# Tuning a minibinder against a DUF2493 domain protein

An arginine on a loop, with a charged tip and a backbone open to hydrogen bonding, marks a site on a DUF2493 domain-containing protein from Bacteroidales. More arginines lie around it, interspersed with nonpolar side chains. The binder was a helical protein of 66 residues.

Target sequence: MRLAIVGSRICPPVDIASYISVNPDTIVSGGATGADSFAKEYAVKNNIPIVEYLPEYWKYGRRAPIIRNIQIVENCDSILAFWNGFSRGTKFTIEYAAKKGVPCKVVRIS

Starting binder: GHFTEYDAYFAEDVTGYSIEALQKRDGRKMSAKEQDDLEKKVRAFVKNNPEIENGEEAMRKIVALQ

Predicted complex (target, then binder):
Amino acid sequence: MRLAIVGSRICPPVDIASYISVNPDTIVSGGATGADSFAKEYAVKNNIPIVEYLPEYWKYGRRAPIIRNIQIVENCDSILAFWNGFSRGTKFTIEYAAKKGVPCKVVRIS
Amino acid sequence: GHFTEYDAYFAEDVTGYSIEALQKRDGRKMSAKEQDDLEKKVRAFVKNNPEIENGEEAMRKIVALQ
Repeated sequence: MRLAIVGSRICPPVDIASYISVNPDTIVSGGATGADSFAKEYAVKNNIPIVEYLPEYWKYGRRAPIIRNIQIVENCDSILAFWNGFSRGTKFTIEYAAKKGVPCKVVRIS
Repeated sequence: GHFTEYDAYFAEDVTGYSIEALQKRDGRKMSAKEQDDLEKKVRAFVKNNPEIENGEEAMRKIVALQ
């Protein structure tokens, strides 16, 4: 099972373990700061492989960040999203996951 | 300004913020200086990452083939 962990670059420390009942085989993330950094920390601590989707600016230009979010949704089995209620990128990922039928648990952070 | 839908996602990814989100959080419009500071961060990122323009051209060609 591949779990994507997503959220904004401005994200307070979150206790990812408290939201996971069974550890995934793979963690998927965007490779950025904030929530992505905490996802990487959790993966390393638990010896879980991590796959990071970085923006491919040379290929997609200014579309690279949103295409990276599409790649995350299309390459995972479920999503844990830490959303402040305002981030456009995280909102897009949540909505796209719903459109594609990918289970997505949304954790509202202040 | 040539803001497209993708420009907003791009700017947020670079800065960590959107102007809309900050205005809603603070209950006021951002000042001209605050907006200029965010735009400067985005422009600096574009300047430091010239491959973005290569990607813009590549995407124009892909869209033109559709």

All structures and binding changes described here were computed rather than measured. Each variant was made by editing the best binder so far, called the working design.

## Glu12Trp, Ala21Ile and Glu56Lys

When Glu12Trp, Ala21Ile and Glu56Lys were applied, binding was predicted to weaken. Glu12, in the binder's first helix, had hydrogen-bonded to target Ser87 and the backbone of Arg88 and Gly89, whereas tryptophan merely rested against the latter two. Binder position 21 lost its contact with target Phe86, position 56 left target Gly61 and Arg62, and the pose shifted. An indole cannot accept hydrogen bonds as a carboxylate does, which may explain part of the decline. The edits were dropped.

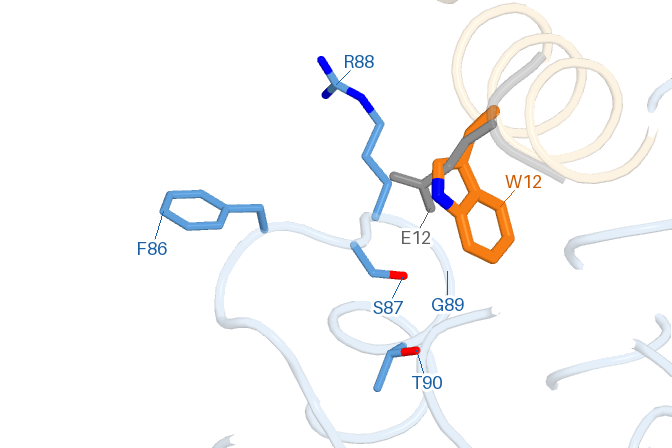
Glu12Trp beside target Ser87, Arg88 and Gly89, with the old side chain gray, the new one orange and target residues blue. Throughout, dashed lines are the polar contacts of just the one model drawn; the text counts only contacts that most of the models share.

## Glu20Lys, Ile52Leu and Met59Arg

The affinity of the Glu20Lys, Ile52Leu and Met59Arg variant was estimated to be higher than that of the working design. In the first helix, position 20 traded a salt bridge with target Arg88 for a hydrogen bond to the backbone of target Gly31 and contact with Ala32. Binder loop residue 52 exchanged packing against target Tyr57 and Gly61 for a backbone hydrogen bond to Arg62, while position 59 let go of target Tyr60 and Arg63.

The pose shifted, bringing binder Tyr17 against target Ala32 and Pro55. The gain may reflect this new seating more than any single side chain. All three edits were carried forward.

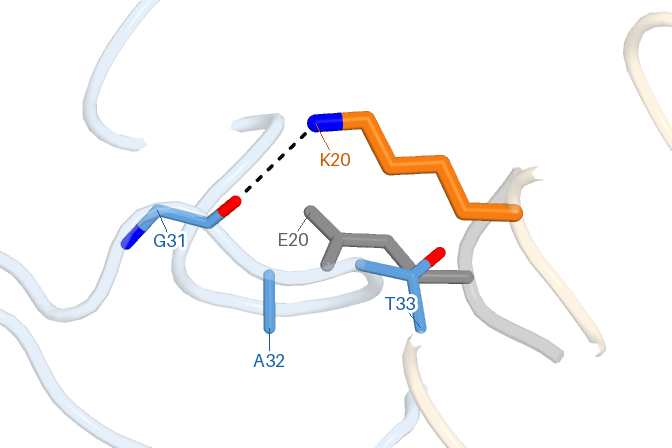
Glu20Lys near target Gly31, Ala32 and Thr33, with the old binder laid onto the new pose.

## Tyr6Glu, Tyr9Trp and Phe10Leu

For the Tyr6Glu, Tyr9Trp and Phe10Leu variant, predicted affinity declined sharply, and no reliable complex emerged. These first-helix aromatics had covered a broad patch: Tyr6 lay on target Arg63, Tyr9 on target Ile66, Arg88, Gly89 and Phe92, and Phe10 on target Tyr57 and Arg62. Flat rings pack well against arginines, so changing their charge and size together probably spoiled the fit. None of the edits was kept.

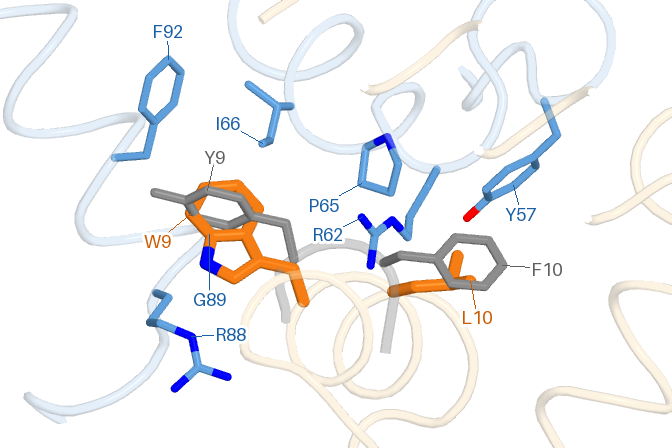
Tyr9Trp and Phe10Leu among target Tyr57, Arg62, Ile66, Arg88 and Phe92.

## Ala32Val, Asp36Gln and Glu39Gln

With Ala32Val, Asp36Gln and Glu39Gln applied, binding was expected to weaken greatly. In the binder's second helix, Glu39 had formed a salt bridge with target Arg9, which binder Asp36 only grazed; binder Ala32 had no consistent partner. Replacing both acids with neutral amides plausibly removed the attraction to that arginine. The variant could not be placed with confidence and was discarded.

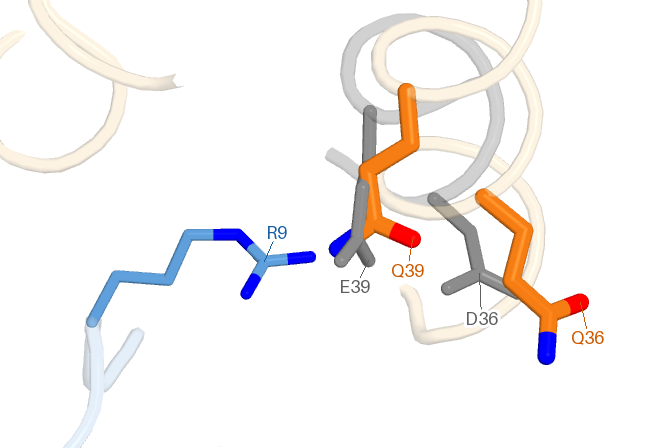
Glu39Gln and Asp36Gln beside target Arg9, overlaid on the earlier pose.

## Glu39Leu

The Glu39Leu variant's affinity was estimated to be far below that of the working design, and its placement was uncertain. This edit isolated one of the second-helix acids. Leucine offers a packing surface but no charge to pair with target Arg9, so the lost salt bridge was the likely cause. The binder kept Glu39.

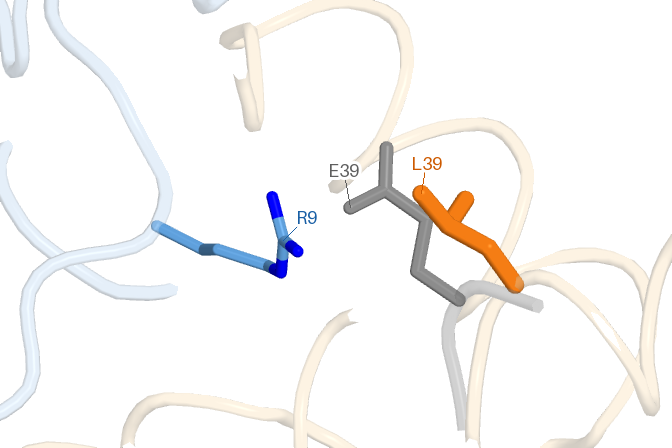
Glu39Leu beside target Arg9, overlaid on the earlier pose.

## Tyr17Val, Val46Glu and Glu56Trp

For Tyr17Val, Val46Glu and Glu56Trp together, computed affinity fell steeply. Binder Tyr17 had hydrogen-bonded to target Arg68 and the Gly30 backbone while lying against Ala32 and Pro55. The backbone of binder Val46 had bonded to target Arg62, and binder Glu56 had touched target Tyr57. With no dependable structure for the variant, the loss could not be assigned among these three regions. The edits were set aside.

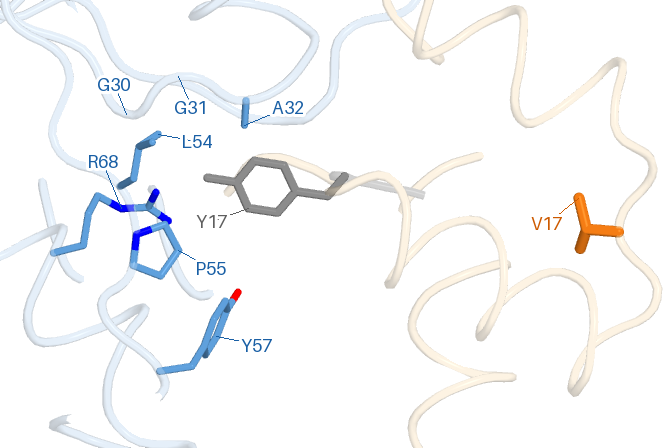
Tyr17Val near target Gly30, Ala32, Pro55 and Arg68, overlaid on the earlier pose.

## Met30Glu

When Met30Glu was applied, binding was predicted to become much weaker, with no trustworthy pose. Met30 sat in the loop between the binder's first two helices and had no lasting target contact, so the interface did not explain the result. A new charge may have disturbed the binder's own fold. Methionine stayed.

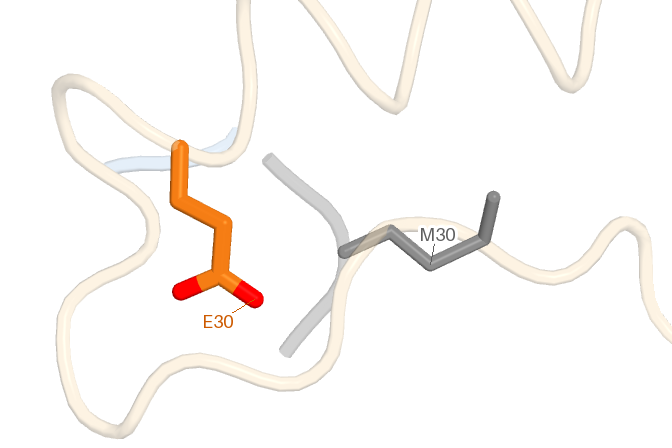
Met30Glu overlaid on the earlier pose, with no target residue near enough to draw.

## Asp13Glu, Leu52Glu and Asn54Asp

The Asp13Glu, Leu52Glu and Asn54Asp variant had a far lower estimated affinity than the working design. First-helix Asp13 had hydrogen-bonded to target Tyr57, touched Pro65 and paired with Arg68. In the binder's second loop, the Leu52 backbone had bonded to target Arg62, and binder Asn54 had brushed target Tyr57. A longer acid at 13 or extra charge in the loop may have upset this geometry, though the new pose was unresolved. Adding acids did not automatically suit an arginine-rich site, and the edits were dropped.

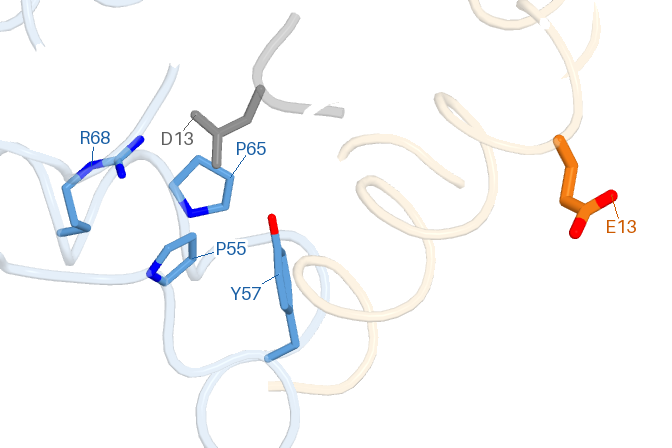
Asp13Glu among target Pro55, Tyr57, Pro65 and Arg68, overlaid on the earlier pose.

## Asp7Gln, Ala8Leu and Asp13Ile

For the Asp7Gln, Ala8Leu and Asp13Ile variant, modelled affinity declined greatly. Binder Gln7 only skimmed target Arg62, where aspartate had made a salt bridge. Binder Ile13 still touched target Pro65 but could not bond to Tyr57 or Arg68, and binder Leu8 met target Arg88 as alanine had. Nearby, binder Tyr9 slid away from target Arg88 and Phe92. Lost polar pairings were the simplest explanation, and the working design stood.

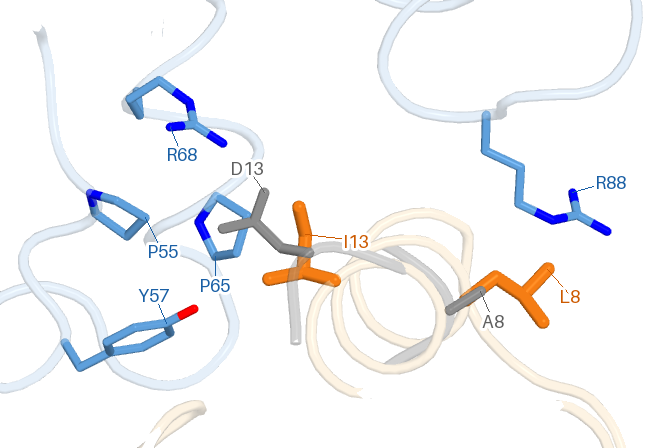
Asp13Ile and Ala8Leu with target Tyr57, Pro65, Arg68 and Arg88.

## Asp7Ser, Glu12Ser and Gln35Tyr

Once Asp7Ser, Glu12Ser and Gln35Tyr were applied, the hold on the target was expected to loosen severely. Serine is short and neutral, so it probably replaced neither the salt bridge from binder Asp7 to target Arg62 nor the reach of binder Glu12 to target Ser87, Arg88 and Gly89. Binder Gln35 had made only slight contact with target Arg9. No clear binding arrangement emerged, and the variant was rejected.

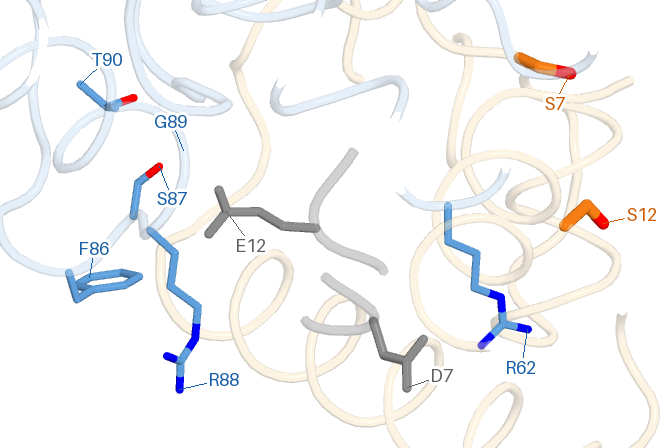
Glu12Ser and Asp7Ser with target Arg62, Ser87, Arg88 and Gly89, overlaid on the earlier pose.

## Phe10Gln, Asp36Glu and Glu53Met

Affinity for the target with Phe10Gln, Asp36Glu and Glu53Met was estimated to be far lower than before. The edits removed the ring lying on target Tyr57 and Arg62, lengthened an acid near target Arg9, and neutralized a loop residue resting on target Gly61 and Arg62. Both variants that replaced binder Phe10 lost a well-defined pose, which suggested that the ring mattered, although neither isolated it. Nothing was carried forward.

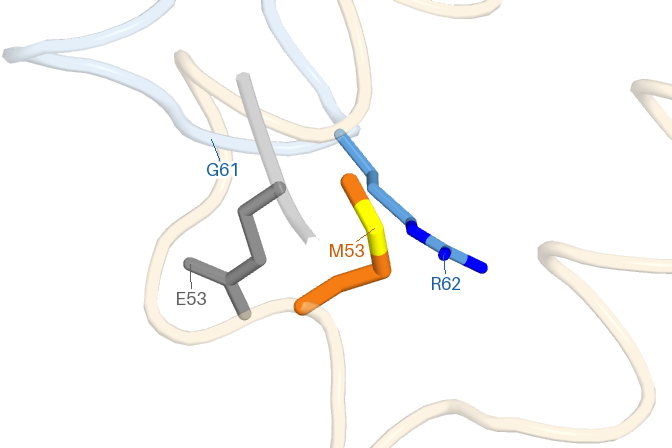
Glu53Met beside target Gly61 and Arg62, overlaid on the earlier pose.

## Tyr17Arg

For the Tyr17Arg variant, predicted affinity improved. Tyrosine's hydrogen bonds to target Gly30 and Arg68 disappeared, and arginine only brushed target Pro55 and Tyr57. Binder Ile19 and Lys20 also parted from target Thr33 and Gly31, respectively. These losses did not explain the gain, but they suggested that close contact along this stretch of the first helix was dispensable. Tyr17Arg joined the working design.

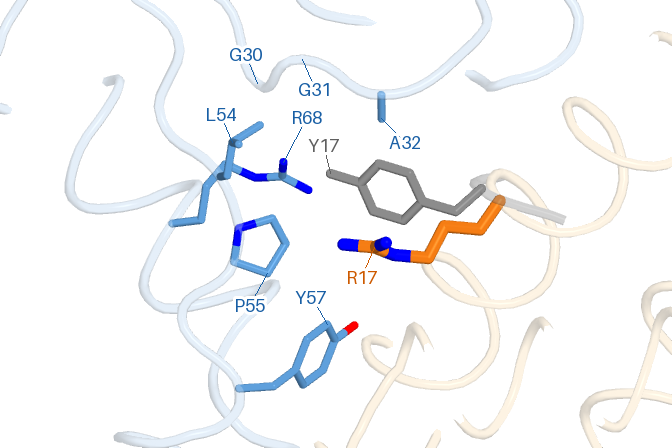
Tyr17Arg near target Gly30, Pro55, Tyr57 and Arg68.

## Pro50Tyr

When Pro50Tyr was applied, binding was computed to weaken. Either residue at this binder loop position scarcely reached target Arg62. Farther away, polar links were lost from binder Glu12, Asp13 and Asp36 to target Ser87, Arg68 and Arg9, respectively. Proline restricts the backbone and may have held the loop in a useful shape. It was retained.

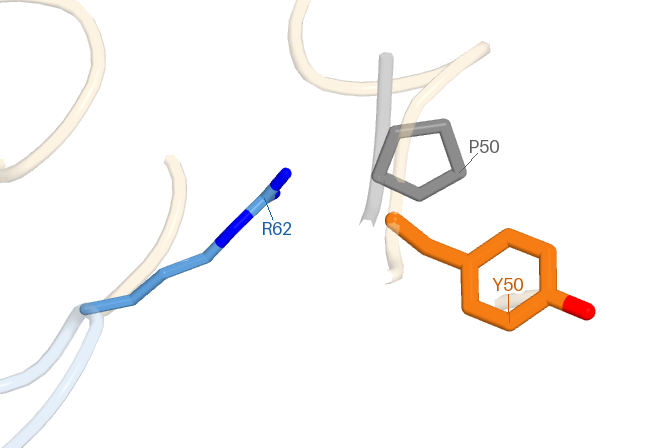
Pro50Tyr beside target Arg62.

## Glu12Leu, Gly16His and Arg17Trp

The Glu12Leu, Gly16His and Arg17Trp variant's affinity was estimated to lie far below the working design's. Leucine could not supply glutamate's hydrogen bonds to target Ser87, Arg88 and Gly89. Histidine added bulk where binder Gly16 had just reached target Arg9 and Thr33, and tryptophan put a large ring at a lightly engaged position. Lost bonds and crowding were both plausible, but the pose was too uncertain to distinguish them. The edits were discarded.

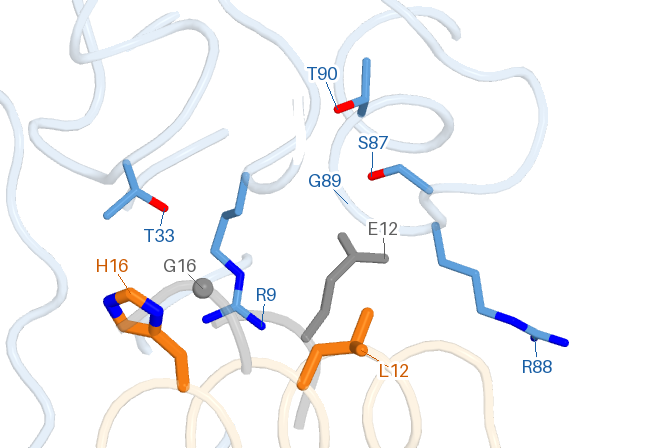
Glu12Leu and Gly16His with target Arg9, Thr33, Ser87, Arg88 and Gly89.

## Tyr6Phe, Gln35Arg and Pro50Ala

For Tyr6Phe, Gln35Arg and Pro50Ala combined, predicted affinity dropped sharply, leaving no credible pose. Binder Tyr6 had lain against target Arg63 and Ile66, and phenylalanine removed only its hydroxyl. At binder position 35, previously touching target Ile10, arginine may have been repelled by target Arg9, while losing proline may again have loosened the binder's loop. The causes could not be separated, and the working design was unchanged.

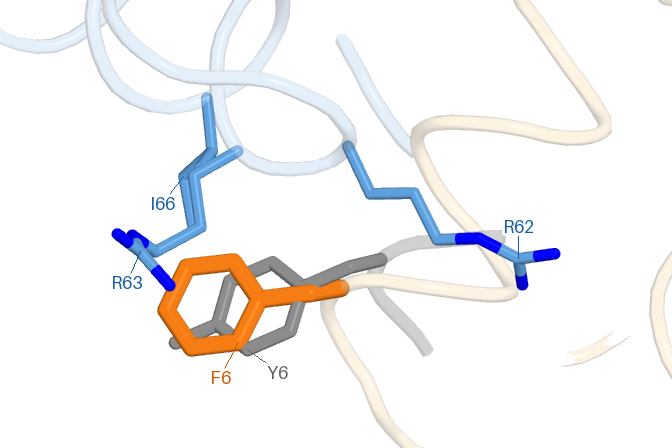
Tyr6Phe beside target Arg62, Arg63 and Ile66.

## Tyr9Leu

With Tyr9Leu applied, binding strength was expected to remain about the same. Leucine touched target Ile66, Arg88, Gly89 and Phe92 just as tyrosine had, suggesting that this patch needed nonpolar surface more than an aromatic ring. The polar links lost with Pro50Tyr vanished here too, so their loss alone was unlikely to explain that earlier decline. The edit was not adopted.

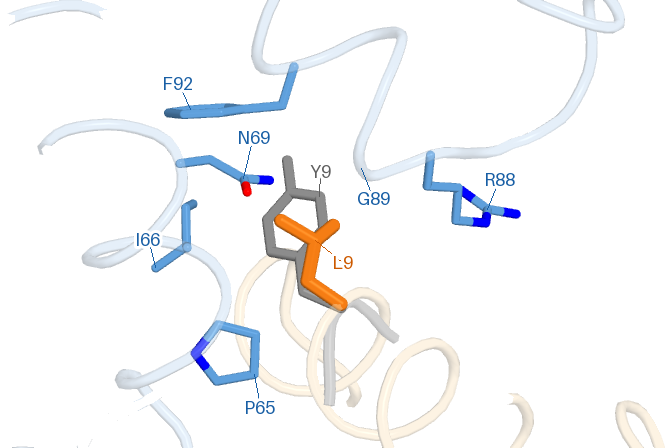
Tyr9Leu among target Ile66, Arg88, Gly89 and Phe92.

## Tyr9Pro, Leu52Ile and Glu53Asp

The Tyr9Pro, Leu52Ile and Glu53Asp variant's affinity was estimated to exceed that of the working design. Binder Pro9 kept contact with target Ile66, Arg88 and Gly89 but no longer reached Phe92. In the binder's loop, Ile52 preserved the backbone hydrogen bond to target Arg62, the shorter Asp53 touched only target Gly61, and binder Asn54 settled against target Tyr57. Binder Asp13 lost its salt bridge with target Arg68. A better-seated loop might account for the gain, but no edit could be credited alone. All three were kept.

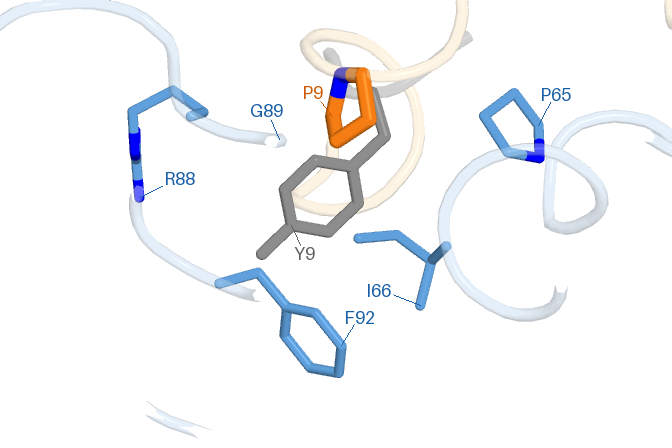
Tyr9Pro among target Pro65, Ile66, Arg88, Gly89 and Phe92.

## The resulting design and what the target favored

This last variant was the best overall, with predicted binding far stronger than at the start. It carried Tyr9Pro, Tyr17Arg, Glu20Lys, Glu53Asp and Met59Arg, while position 52 had returned to isoleucine.

Final binder: GHFTEYDAPFAEDVTGRSIKALQKRDGRKMSAKEQDDLEKKVRAFVKNNPEIDNGEEARRKIVALQ

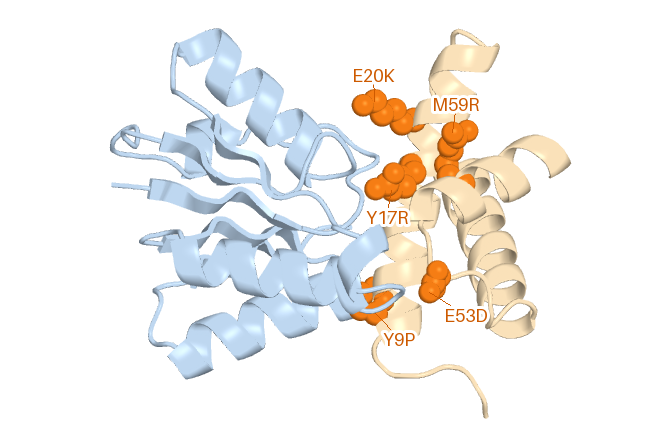
The final complex, with the target pale blue, the binder pale orange and side chains that differ from the start as orange spheres.

The predictions favored precisely placed acids on the binder: Glu39 and Asp36 facing target Arg9, Asp7 facing target Arg62, Glu12 bonding to target Ser87 through Gly89, and Asp13 bonding to target Tyr57. Only Glu39 was tested alone, so its case was the firmest. Between the acids, the favored designs kept aromatic rings at binder positions 6 and 10, whereas position 9 accepted smaller nonpolar residues against target Ile66.

Backbone shape also appeared to matter, since binder Val46, Asn49 and Ile52 made backbone hydrogen bonds to target Arg62, the loop arginine that marked the site. The predictions argued against neutralizing the interface acids, adding negative charge indiscriminately, or replacing binder Met30 and Pro50 merely because they made little contact with the target.